A helical surface rich in lysine poses a double problem for a binder, which must cover the nonpolar side chains while accommodating the charged groups between them. The site considered here, on a CZB domain-containing protein from Cytophagales, was of this kind, and the binder was an 88-residue minibinder. All structures and binding effects described below were computed, and none of the binders was made or assayed.

Target sequence: MDKIAKQDLIHAKAKHYVFKSKLRAYLEGSTEVSEAILADHNACVLGKWINEVGKVKYDRYTEIAELDTIHQRIHSTAREIIELKKKGEQKAIEAKMTTVNKIGGEIIEKIDELSDRLSEGTI

Starting binder: MMTKKEMIKRMRKLIKILKRLRKQGKNIDKLIEKAEEMSEVLEEFMEITDETGEGLTKEEEELLEEQFEVFELNFKFLGKKDKKKKKQ

This is the structural model for those sequences.
């Protein structure tokens, strides 16, 4: 896998981890985290990467469309968490955070699958 | 601003401290998981920059700074939240 592709994929992972960290900080009461970047997958830095890098450079790999779908699911779950926080439903938030962690694992796994595809080329 | 090697060293040290706190019964599994995720990312950046002679892009520097900042905030709050009963 060439260096530019490796950089692209590690940027995607880092952007996902930024999202997870910001969601936790939001739940802890941070005022620095915008609800918009948590709720809207297109406002999220990983969402921007998917649209501007993934779909531009790697659209021929189905893993990009799959990543986009999985990423939309984590933001749908984040929207539910935002609503639960506004209602003060703390136990329900923890259950939804378990779902966030599971979907986050799927995001990382999909990025790793794309990495494997790129390391083999189109073989 | 830290060098790439200092960031990795700092992350490994934080992971070791968090594992010690878990041995003492603290509930820090989510922070350990995040520290390991950040360490993986940092090591991958280091591999790329070592091959290129070391240019992190401005975007990469901002991503790393942001991850460290948010993680350190959560790490400090772990001490306070876990001891919400204060110093006992």
């Amino acid at each position: 896998m060439d260096k530019i592709a490796k950089q692209d994929l590690i940027h995607a992972k880092a952007k996902h981890y930024v999202f997870k960290s910001k969601l936790r900080a939001y739940l802890e009461g941070s005022t620095e985290v915008s609800e918009a970047i948590l709720a809207d997958h297109n406002a999220c830095v990983l969402g921007k990467w998917i649209n501007e890098v993934g779909k531009v450079k790697y659209d021929r790999y189905t893993e990009i469309a799959e990543l986009d779908t999985i990423h939309q699911r984590i933001h749908s779950t984040a929207r539910e968490i935002i609503e639960l926080k506004k209602k003060g439903e703390q136990k329900a938030i923890e259950a939804k955070m378990t779902t966030v962690n599971k979907i986050g694992g799927e995001i990382i796994e999909k990025i790793d699958e794309l990495s494997d595809r790129l390391s083999e080329g189109t073989i | 601003m830290m060098t790439k090697k200092e960031m990795i060293k700092r992350m490994r040290k934080l992971i070791k401290i968090l594992k010690r706190l878990r041995k003492q019964g603290k509930n820090i599994d989510k922070l350990i998981e995040k520290a390991e995720e950040m360490s993986e990312v940092l090591e991958e950046f280091m591999e790329i920059t070592d091959e290129t002679g070391e240019g992190l892009t401005k975007e990469e520097e901002e991503l790393l700074e942001e991850q460290f900042e948010v993680f350190e905030l959560n790490f400090k709050f772990l001490g306070k939240k876990d001891k919400k009963k204060k110093k006992q």

In the starting model, the binder's second helix ran along the target from Lys3 to Arg24, and its third helix lay alongside, from target His11 to Lys22. Each variant was built on the best design so far and compared with it.

## Variant 1: position 74

Asparagine 74, in the binder's third helix, was changed to serine. The asparagine had only grazed target Ser21, Arg24 and Ala25. The variant was predicted to bind more weakly and was set aside. It could not be placed reliably on the target, and such light original contacts did not explain the loss.

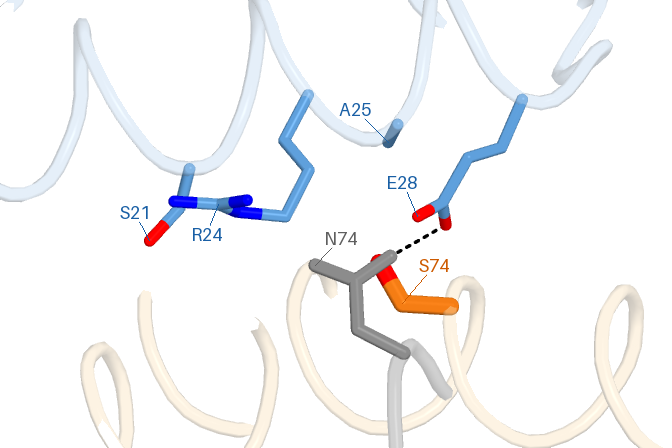
Binder asparagine 74 to serine near target Ser21, Arg24, Ala25 and Glu28, with the old side chain in gray, the new one in orange and target residues in blue. Dashes in these pictures mark polar contacts in a single prediction; the discussion ignores those that don't recur across predictions.

## Variant 2: position 44

In the second helix, glutamate 44 was changed to glutamine. The glutamate had rested against target Ile10 and formed a salt bridge with Lys13. The substitution was predicted to boost binding and was carried forward. Gln44 kept the Ile10 contact without the salt bridge, and binder Lys30 now leaned on target Arg24. Because binder Glu40 also paired with Lys13, a neutral amide may have covered the nonpolar isoleucine at little electrostatic cost.

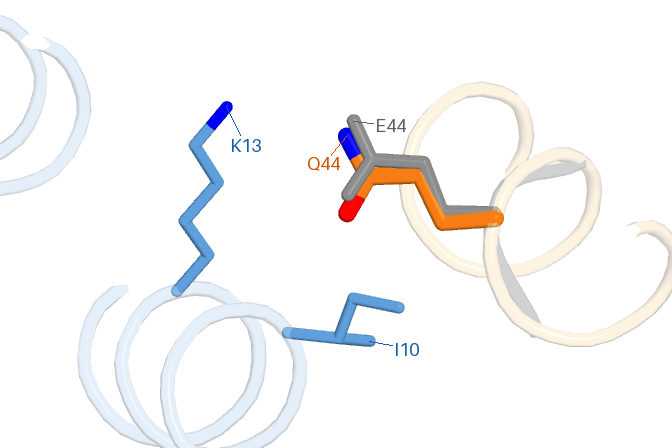
Binder glutamate 44 to glutamine, with target Ile10 and Lys13.

## Variant 3: position 51

Glutamate 51, a second-helix residue then paired with target Lys6, was changed to lysine. Predicted affinity was much lower, and the glutamate was retained. No dependable bound structure emerged, but the charge reversal probably turned attraction to Lys6 into repulsion.

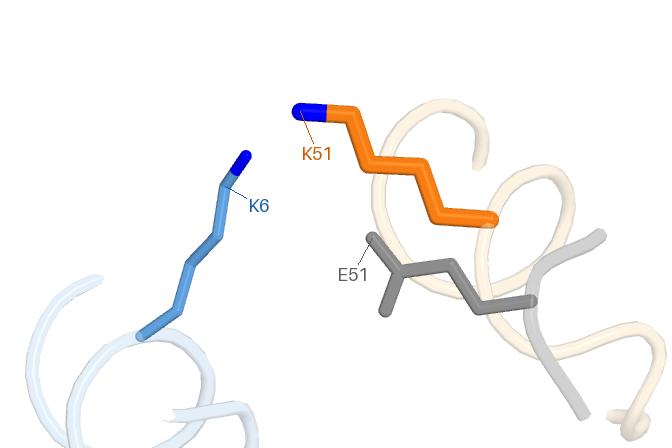
Binder glutamate 51 to lysine, with target Lys6.

## Variant 4: position 63

Leucine 63 of the third helix, which lay against target His11 and Lys15, was changed to glutamate. This variant came out far behind in the prediction and was dropped. Its placement on the target was uncertain. Although a nearby lysine might seem to invite an acid, much of a lysine side chain is hydrocarbon, and leucine probably supplied nonpolar packing that a carboxylate could not.

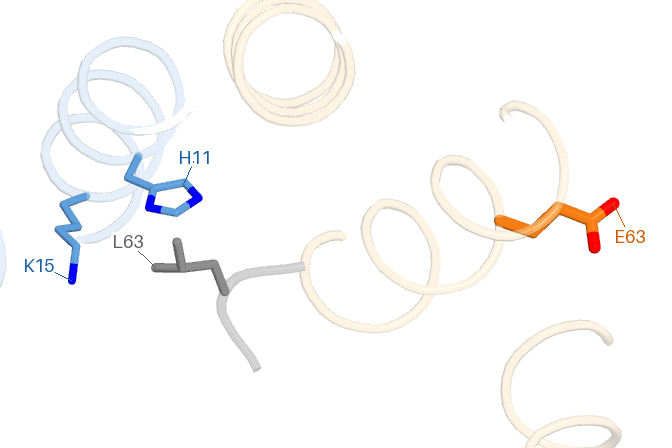
Binder leucine 63 to glutamate, superimposed on the earlier design's pose, with target His11 and Lys15.

## Variant 5: positions 40, 59 and 66

Three substitutions were combined: glutamate 40 to asparagine, glutamate 59 to serine and glutamate 66 to valine. From the second helix, Glu40 had paired with target Lys13 and both touched and hydrogen-bonded to Tyr17. From the third, Glu59 had paired with target Lys15, and Glu66 with target Lys22 while contacting Val18. The set was predicted to diminish binding sharply and was not kept. No trustworthy complex was obtained. Losing the salt bridges was a likely cause, though the effect could not be assigned to any one substitution.

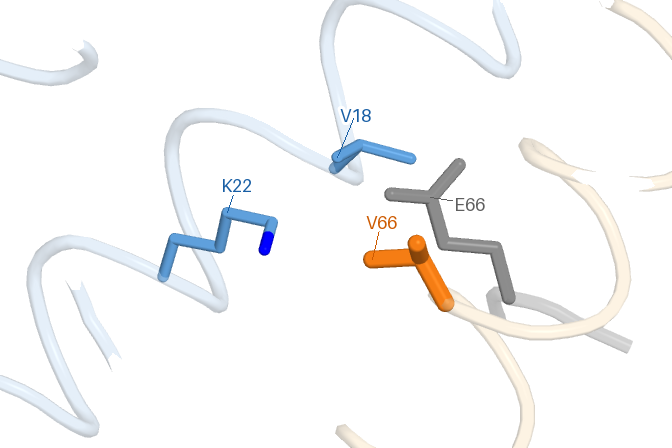
Binder glutamate 66 to valine, with target Val18 and Lys22.

## Variant 6: position 74

Asparagine 74 to serine was tried again, now in the design carrying Gln44. Here the asparagine had hydrogen-bonded to the backbone of target Ser21 and Ala25 and lain against Arg24 and Ala25. Predicted affinity was lower, so asparagine stayed. Ser74 made no persistent contact, and binder Gln67 lost its hydrogen bond to the backbone of target Ala14. Serine was probably too short to reach the target backbone.

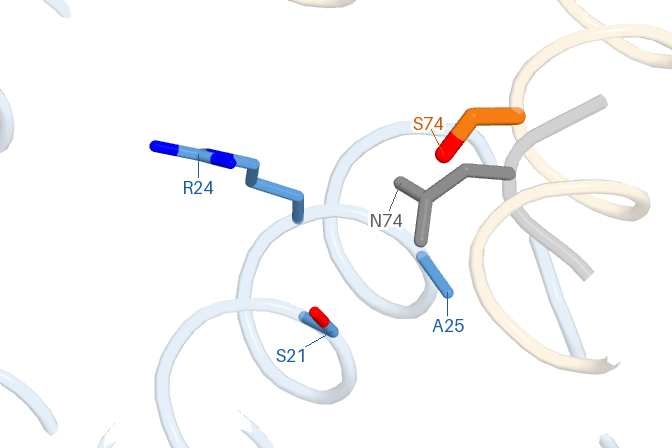
Binder asparagine 74 to serine, with target Ser21, Arg24 and Ala25.

## Variant 7: position 37

Glutamate 37 in the second helix was changed to alanine. It had stretched across target Tyr17 and Lys20, forming a salt bridge with the lysine. The variant was predicted to bind far more weakly and was discarded. Its bound geometry was unresolved, but a methyl group presumably replaced neither the charge pairing nor the cover over the tyrosine.

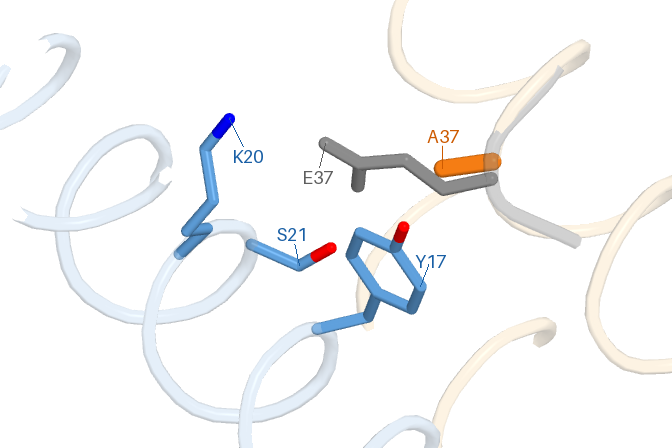
Binder glutamate 37 to alanine, with target Tyr17, Lys20 and Ser21.

## Variant 8: positions 60, 70 and 71

The third helix received glutamate 60 to glutamine, valine 70 to alanine and phenylalanine 71 to leucine. Glu60 had hydrogen-bonded to target Gln7 and His11 and rested on the histidine, Val70 had touched target Ser21 and Lys22, and Phe71 had had no lasting partner on the target. The combination came out ahead in the prediction and became the best design so far.

Gln60 preserved the glutamate's contacts, Ala70 touched only target Lys22, and Leu71 brushed target Ser21. Binder Lys34 traded a hydrogen bond to Ser21 for contact with target Arg24, while binder Thr52 left target Lys3 and binder Gln67 lost its backbone hydrogen bond. These shifts did not clearly account for the gain, and no single substitution could be credited.

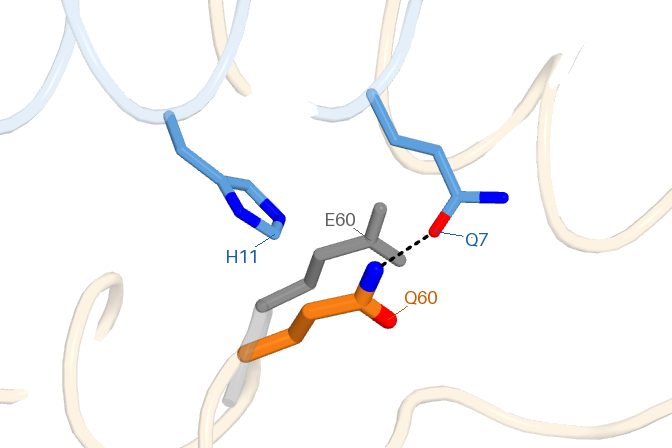
Binder glutamate 60 to glutamine, with target Gln7 and His11.

## Variant 9: position 74

Asparagine 74, then hydrogen-bonded to the backbone of target Ser21 and touching Arg24, was changed to glutamate. This was predicted to diminish binding greatly and was not adopted. Glu74 still touched Arg24 but formed neither a salt bridge nor the backbone bond. Binder Lys34 and Glu66 also lost their packing against target Arg24 and Lys22, respectively. Together with the serine variants, this suggested a need for a hydrogen-bond donor of sufficient reach, since a carboxylate cannot donate to a backbone carbonyl.

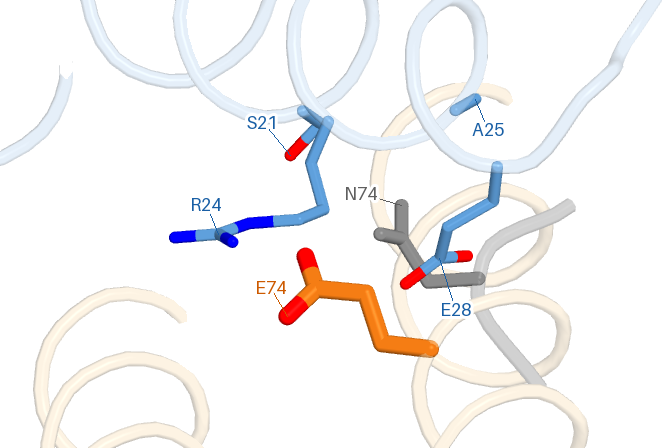
Binder asparagine 74 to glutamate, with target Ser21, Arg24, Ala25 and Glu28.

## Variant 10: position 40

Glutamate 40, which paired with target Lys13 and hydrogen-bonded to Tyr17, was changed to lysine. Predicted affinity was far lower, and the variant was dropped. Lys40 found no stable partner, probably because target Lys13 repelled it. New backbone hydrogen bonds, from binder Gln67 to target Ala14 and from binder Asn74 to target Ala25, evidently did not compensate.

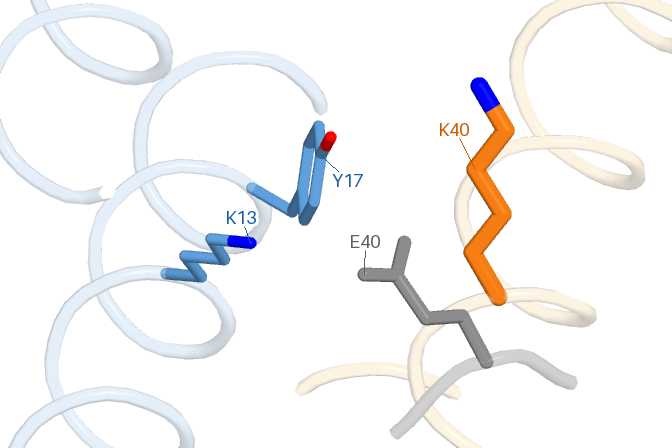
Binder glutamate 40 to lysine, with target Lys13 and Tyr17.

## Variant 11: position 34

Lysine 34, a second-helix residue lying against target Arg24, was changed to tryptophan. The variant came out far behind in the prediction, and lysine was retained. Trp34 also lay against Arg24, and binder Asn74 gained a hydrogen bond to the backbone of target Ala25, so the contacts left the loss unexplained.

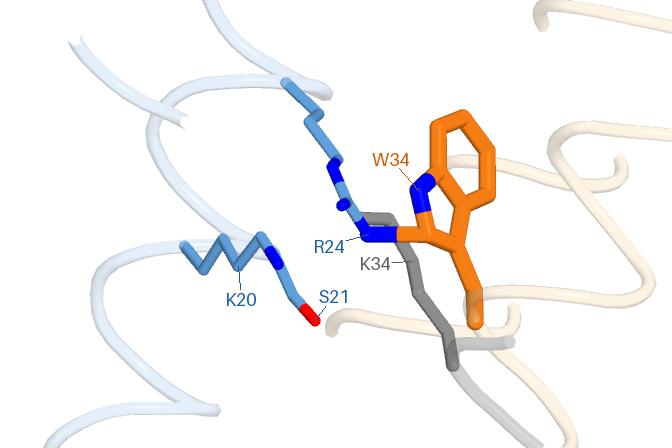
Binder lysine 34 to tryptophan, with target Lys20, Ser21 and Arg24.

## Variant 12: positions 37, 40 and 59

This variant combined glutamate 37 to isoleucine, glutamate 40 to aspartate and glutamate 59 to tyrosine. Glu37 and Glu40 had paired with target Lys20 and Lys13, respectively, and both had contacted Tyr17, whereas Glu59 no longer engaged the target consistently. The design was predicted to bind much more weakly and was set aside. It had no well-defined binding mode. Isoleucine could not pair with Lys20, and the shorter aspartate may have reached its partners poorly, but the individual effects were not separated.

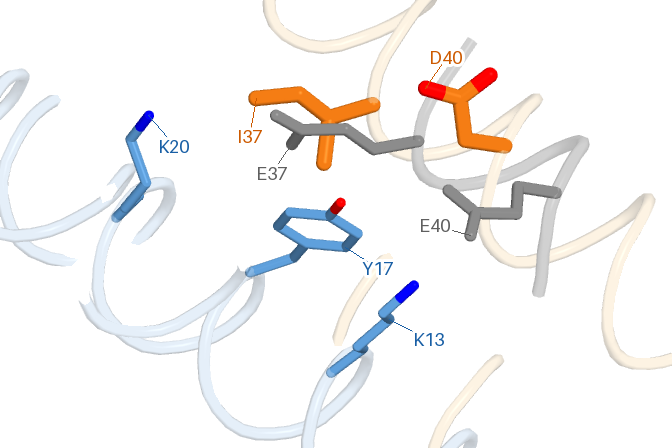
Binder glutamate 37 to isoleucine and glutamate 40 to aspartate, with target Lys13, Tyr17 and Lys20.

## Variant 13: position 60

Glutamine 60 was changed to serine. The glutamine had hydrogen-bonded to target Gln7 and His11 and rested on the histidine. Predicted affinity was higher, and serine was carried forward. Ser60 kept the hydrogen bonds, while binder Glu59 took over the packing against His11. Binder Thr52 regained target Lys3, although binder Glu66 ceased to pack against target Lys22. A smaller polar residue may have let this end of the binder settle closer.

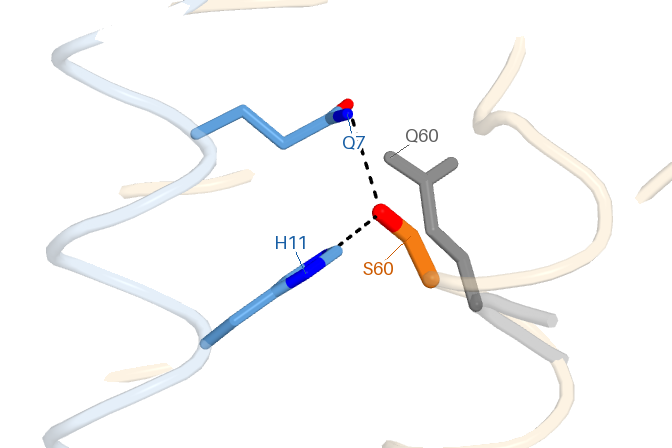
Binder glutamine 60 to serine, with target Gln7 and His11.

## Variant 14: positions 37, 66 and 70

Glutamate 37 to histidine, glutamate 66 to leucine and alanine 70 to leucine were introduced together. Glu37 had covered target Tyr17 and paired with Lys20, Glu66 had covered target Val18 and paired with Lys22, and Ala70 had touched that same lysine. The combination was predicted to diminish binding severely and was discarded. No reliable arrangement of the complex was found. Lost salt bridges, crowding at position 70, or both could have been responsible.

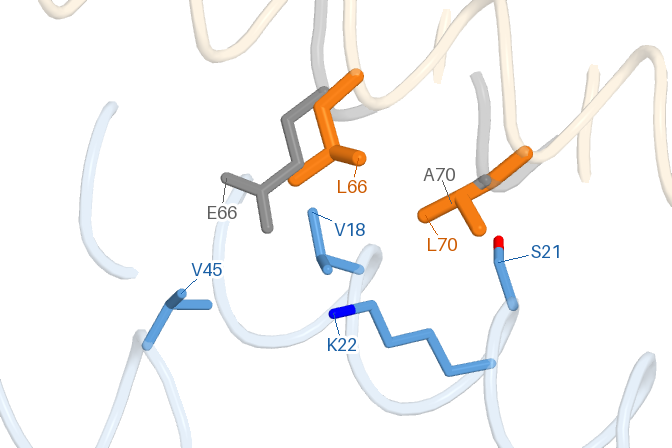
Binder alanine 70 to leucine and glutamate 66 to leucine, with target Val18, Ser21, Lys22 and Val45.

## Variant 15: position 60

Serine 60, hydrogen-bonded to target Gln7 and His11, was changed to arginine. The variant was predicted to bind far more weakly, so serine stayed. Arg60 kept the bond to Gln7 but merely lay against His11. Binder Ile48, Thr52 and Ala70 lost contact with target Lys6, Lys3 and Lys22, respectively. A long cationic side chain may have pushed the binder away from this lysine-rich face.

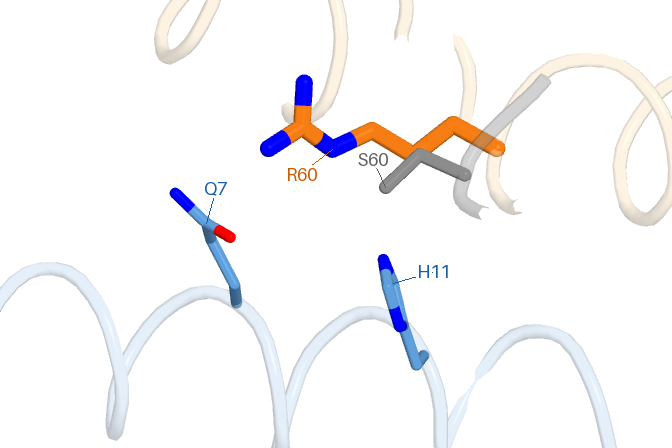
Binder serine 60 to arginine, with target Gln7 and His11.

## Variant 16: position 77

Phenylalanine 77 in the third helix, which rested on the target loop at Glu28 and Gly29, was changed to tyrosine. This variant was predicted to bind more tightly and became the best design so far. Tyr77 kept those contacts and extended to target Ser30, while binder Gln67 gained contact with target Tyr17. The added hydroxyl probably suited the polar loop, although no hydrogen bond from it was seen.

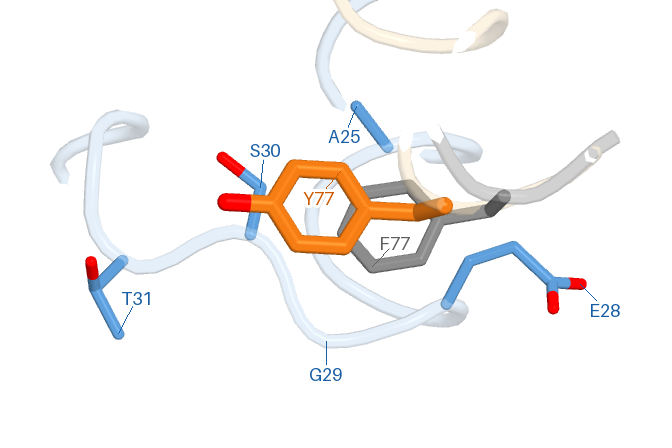
Binder phenylalanine 77 to tyrosine, with target Ala25, Glu28, Gly29, Ser30 and Thr31.

## Variant 17: position 34

Lysine 34, now touching target Ser21 and Arg24, was changed to glutamate. The variant came out behind in the prediction and was not kept. Glu34 touched and hydrogen-bonded to Ser21 but left Arg24 instead of pairing with it. Binder Asn74 gained contact with that arginine, and binder Lys30 no longer sat near its like charge. However, binder Gln67 and Ala70 lost target Tyr17 and Val18, respectively, and this looser central packing may have outweighed the gains.

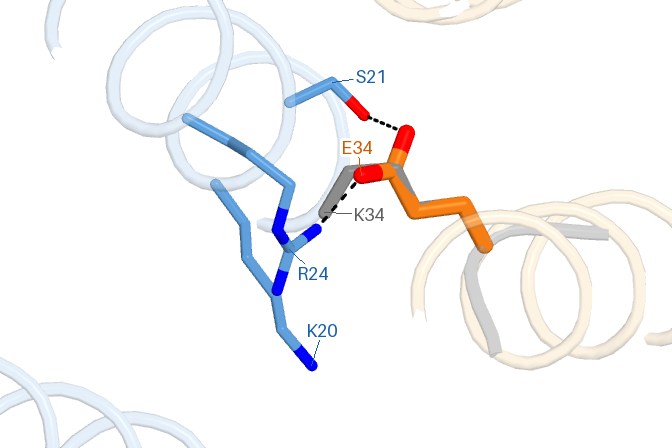
Binder lysine 34 to glutamate, with target Lys20, Ser21 and Arg24.

## Variant 18: position 70

Alanine 70, nestled against target Val18 and Lys22, was changed to glutamate. Predicted affinity was much lower, and alanine was retained. Glu70 formed a salt bridge with Lys22 but gave up Val18. Binder Asn74 and Leu78 gained contact with target Arg24, whereas binder Lys34, Gln67 and Leu73 lost target Ser21, Tyr17 and Glu32, respectively. A larger, charged residue in this snug position probably shifted the helix at a cost that the salt bridge could not repay.

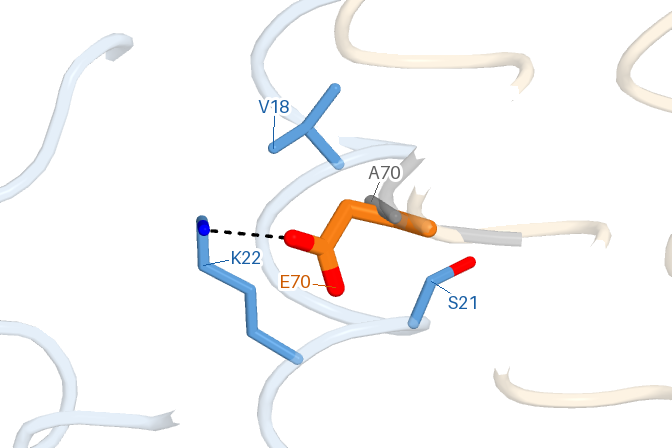
Binder alanine 70 to glutamate, with target Val18, Ser21 and Lys22.

## The final design and what the predictions favored

The best design overall was variant 16: MMTKKEMIKRMRKLIKILKRLRKQGKNIDKLIEKAEEMSEVLEQFMEITDETGEGLTKESEELLEEQFEALELNFKYLGKKDKKKKKQ

It differed from the start by glutamate 44 to glutamine, glutamate 60 to serine, valine 70 to alanine, phenylalanine 71 to leucine and phenylalanine 77 to tyrosine. Its predicted affinity was far higher than that of the starting binder, and its interface was modelled with confidence.

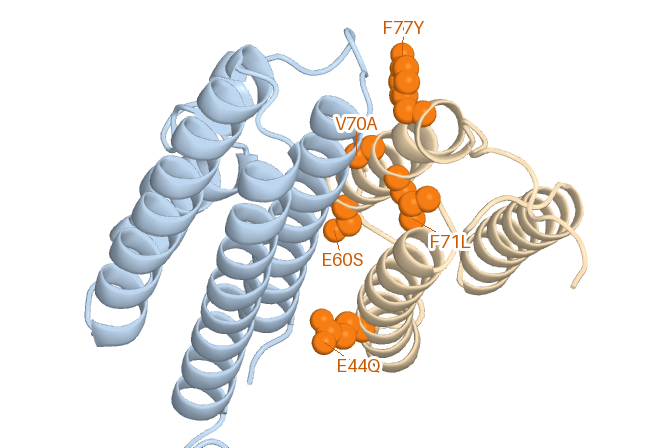
The whole final complex, with the target in pale blue, the binder in pale orange and the side chains that differ from the start as orange spheres.

The predictions favored an uncharged center flanked by acids. Binder Val41, Gln44, Phe45, Ile48, Leu63, Gln67 and Ala70 covered the target strip formed by Ile10, His11, Ala14, Tyr17 and Val18. Around them, binder glutamates 33 and 37 paired with target Lys20, and glutamates 40, 51 and 66 with target Lys13, Lys6 and Lys22, respectively. Single substitutions supported keeping the acids at 37, 40 and 51, whereas position 66 was changed only in combinations.

Toward the ends of the binder's third helix, the models preferred a small hydrogen-bonding residue at 60, an asparagine able to reach the target backbone at 74, and a tyrosine against the loop at 77. They disfavored positive charge at 40, 51 or 60, and tryptophan or glutamate in place of binder Lys34. A nearby positive charge on the target was not reason enough to add an acid: glutamate at 63, 70 or 74 greatly lowered predicted affinity, probably because it displaced close packing or a backbone hydrogen bond.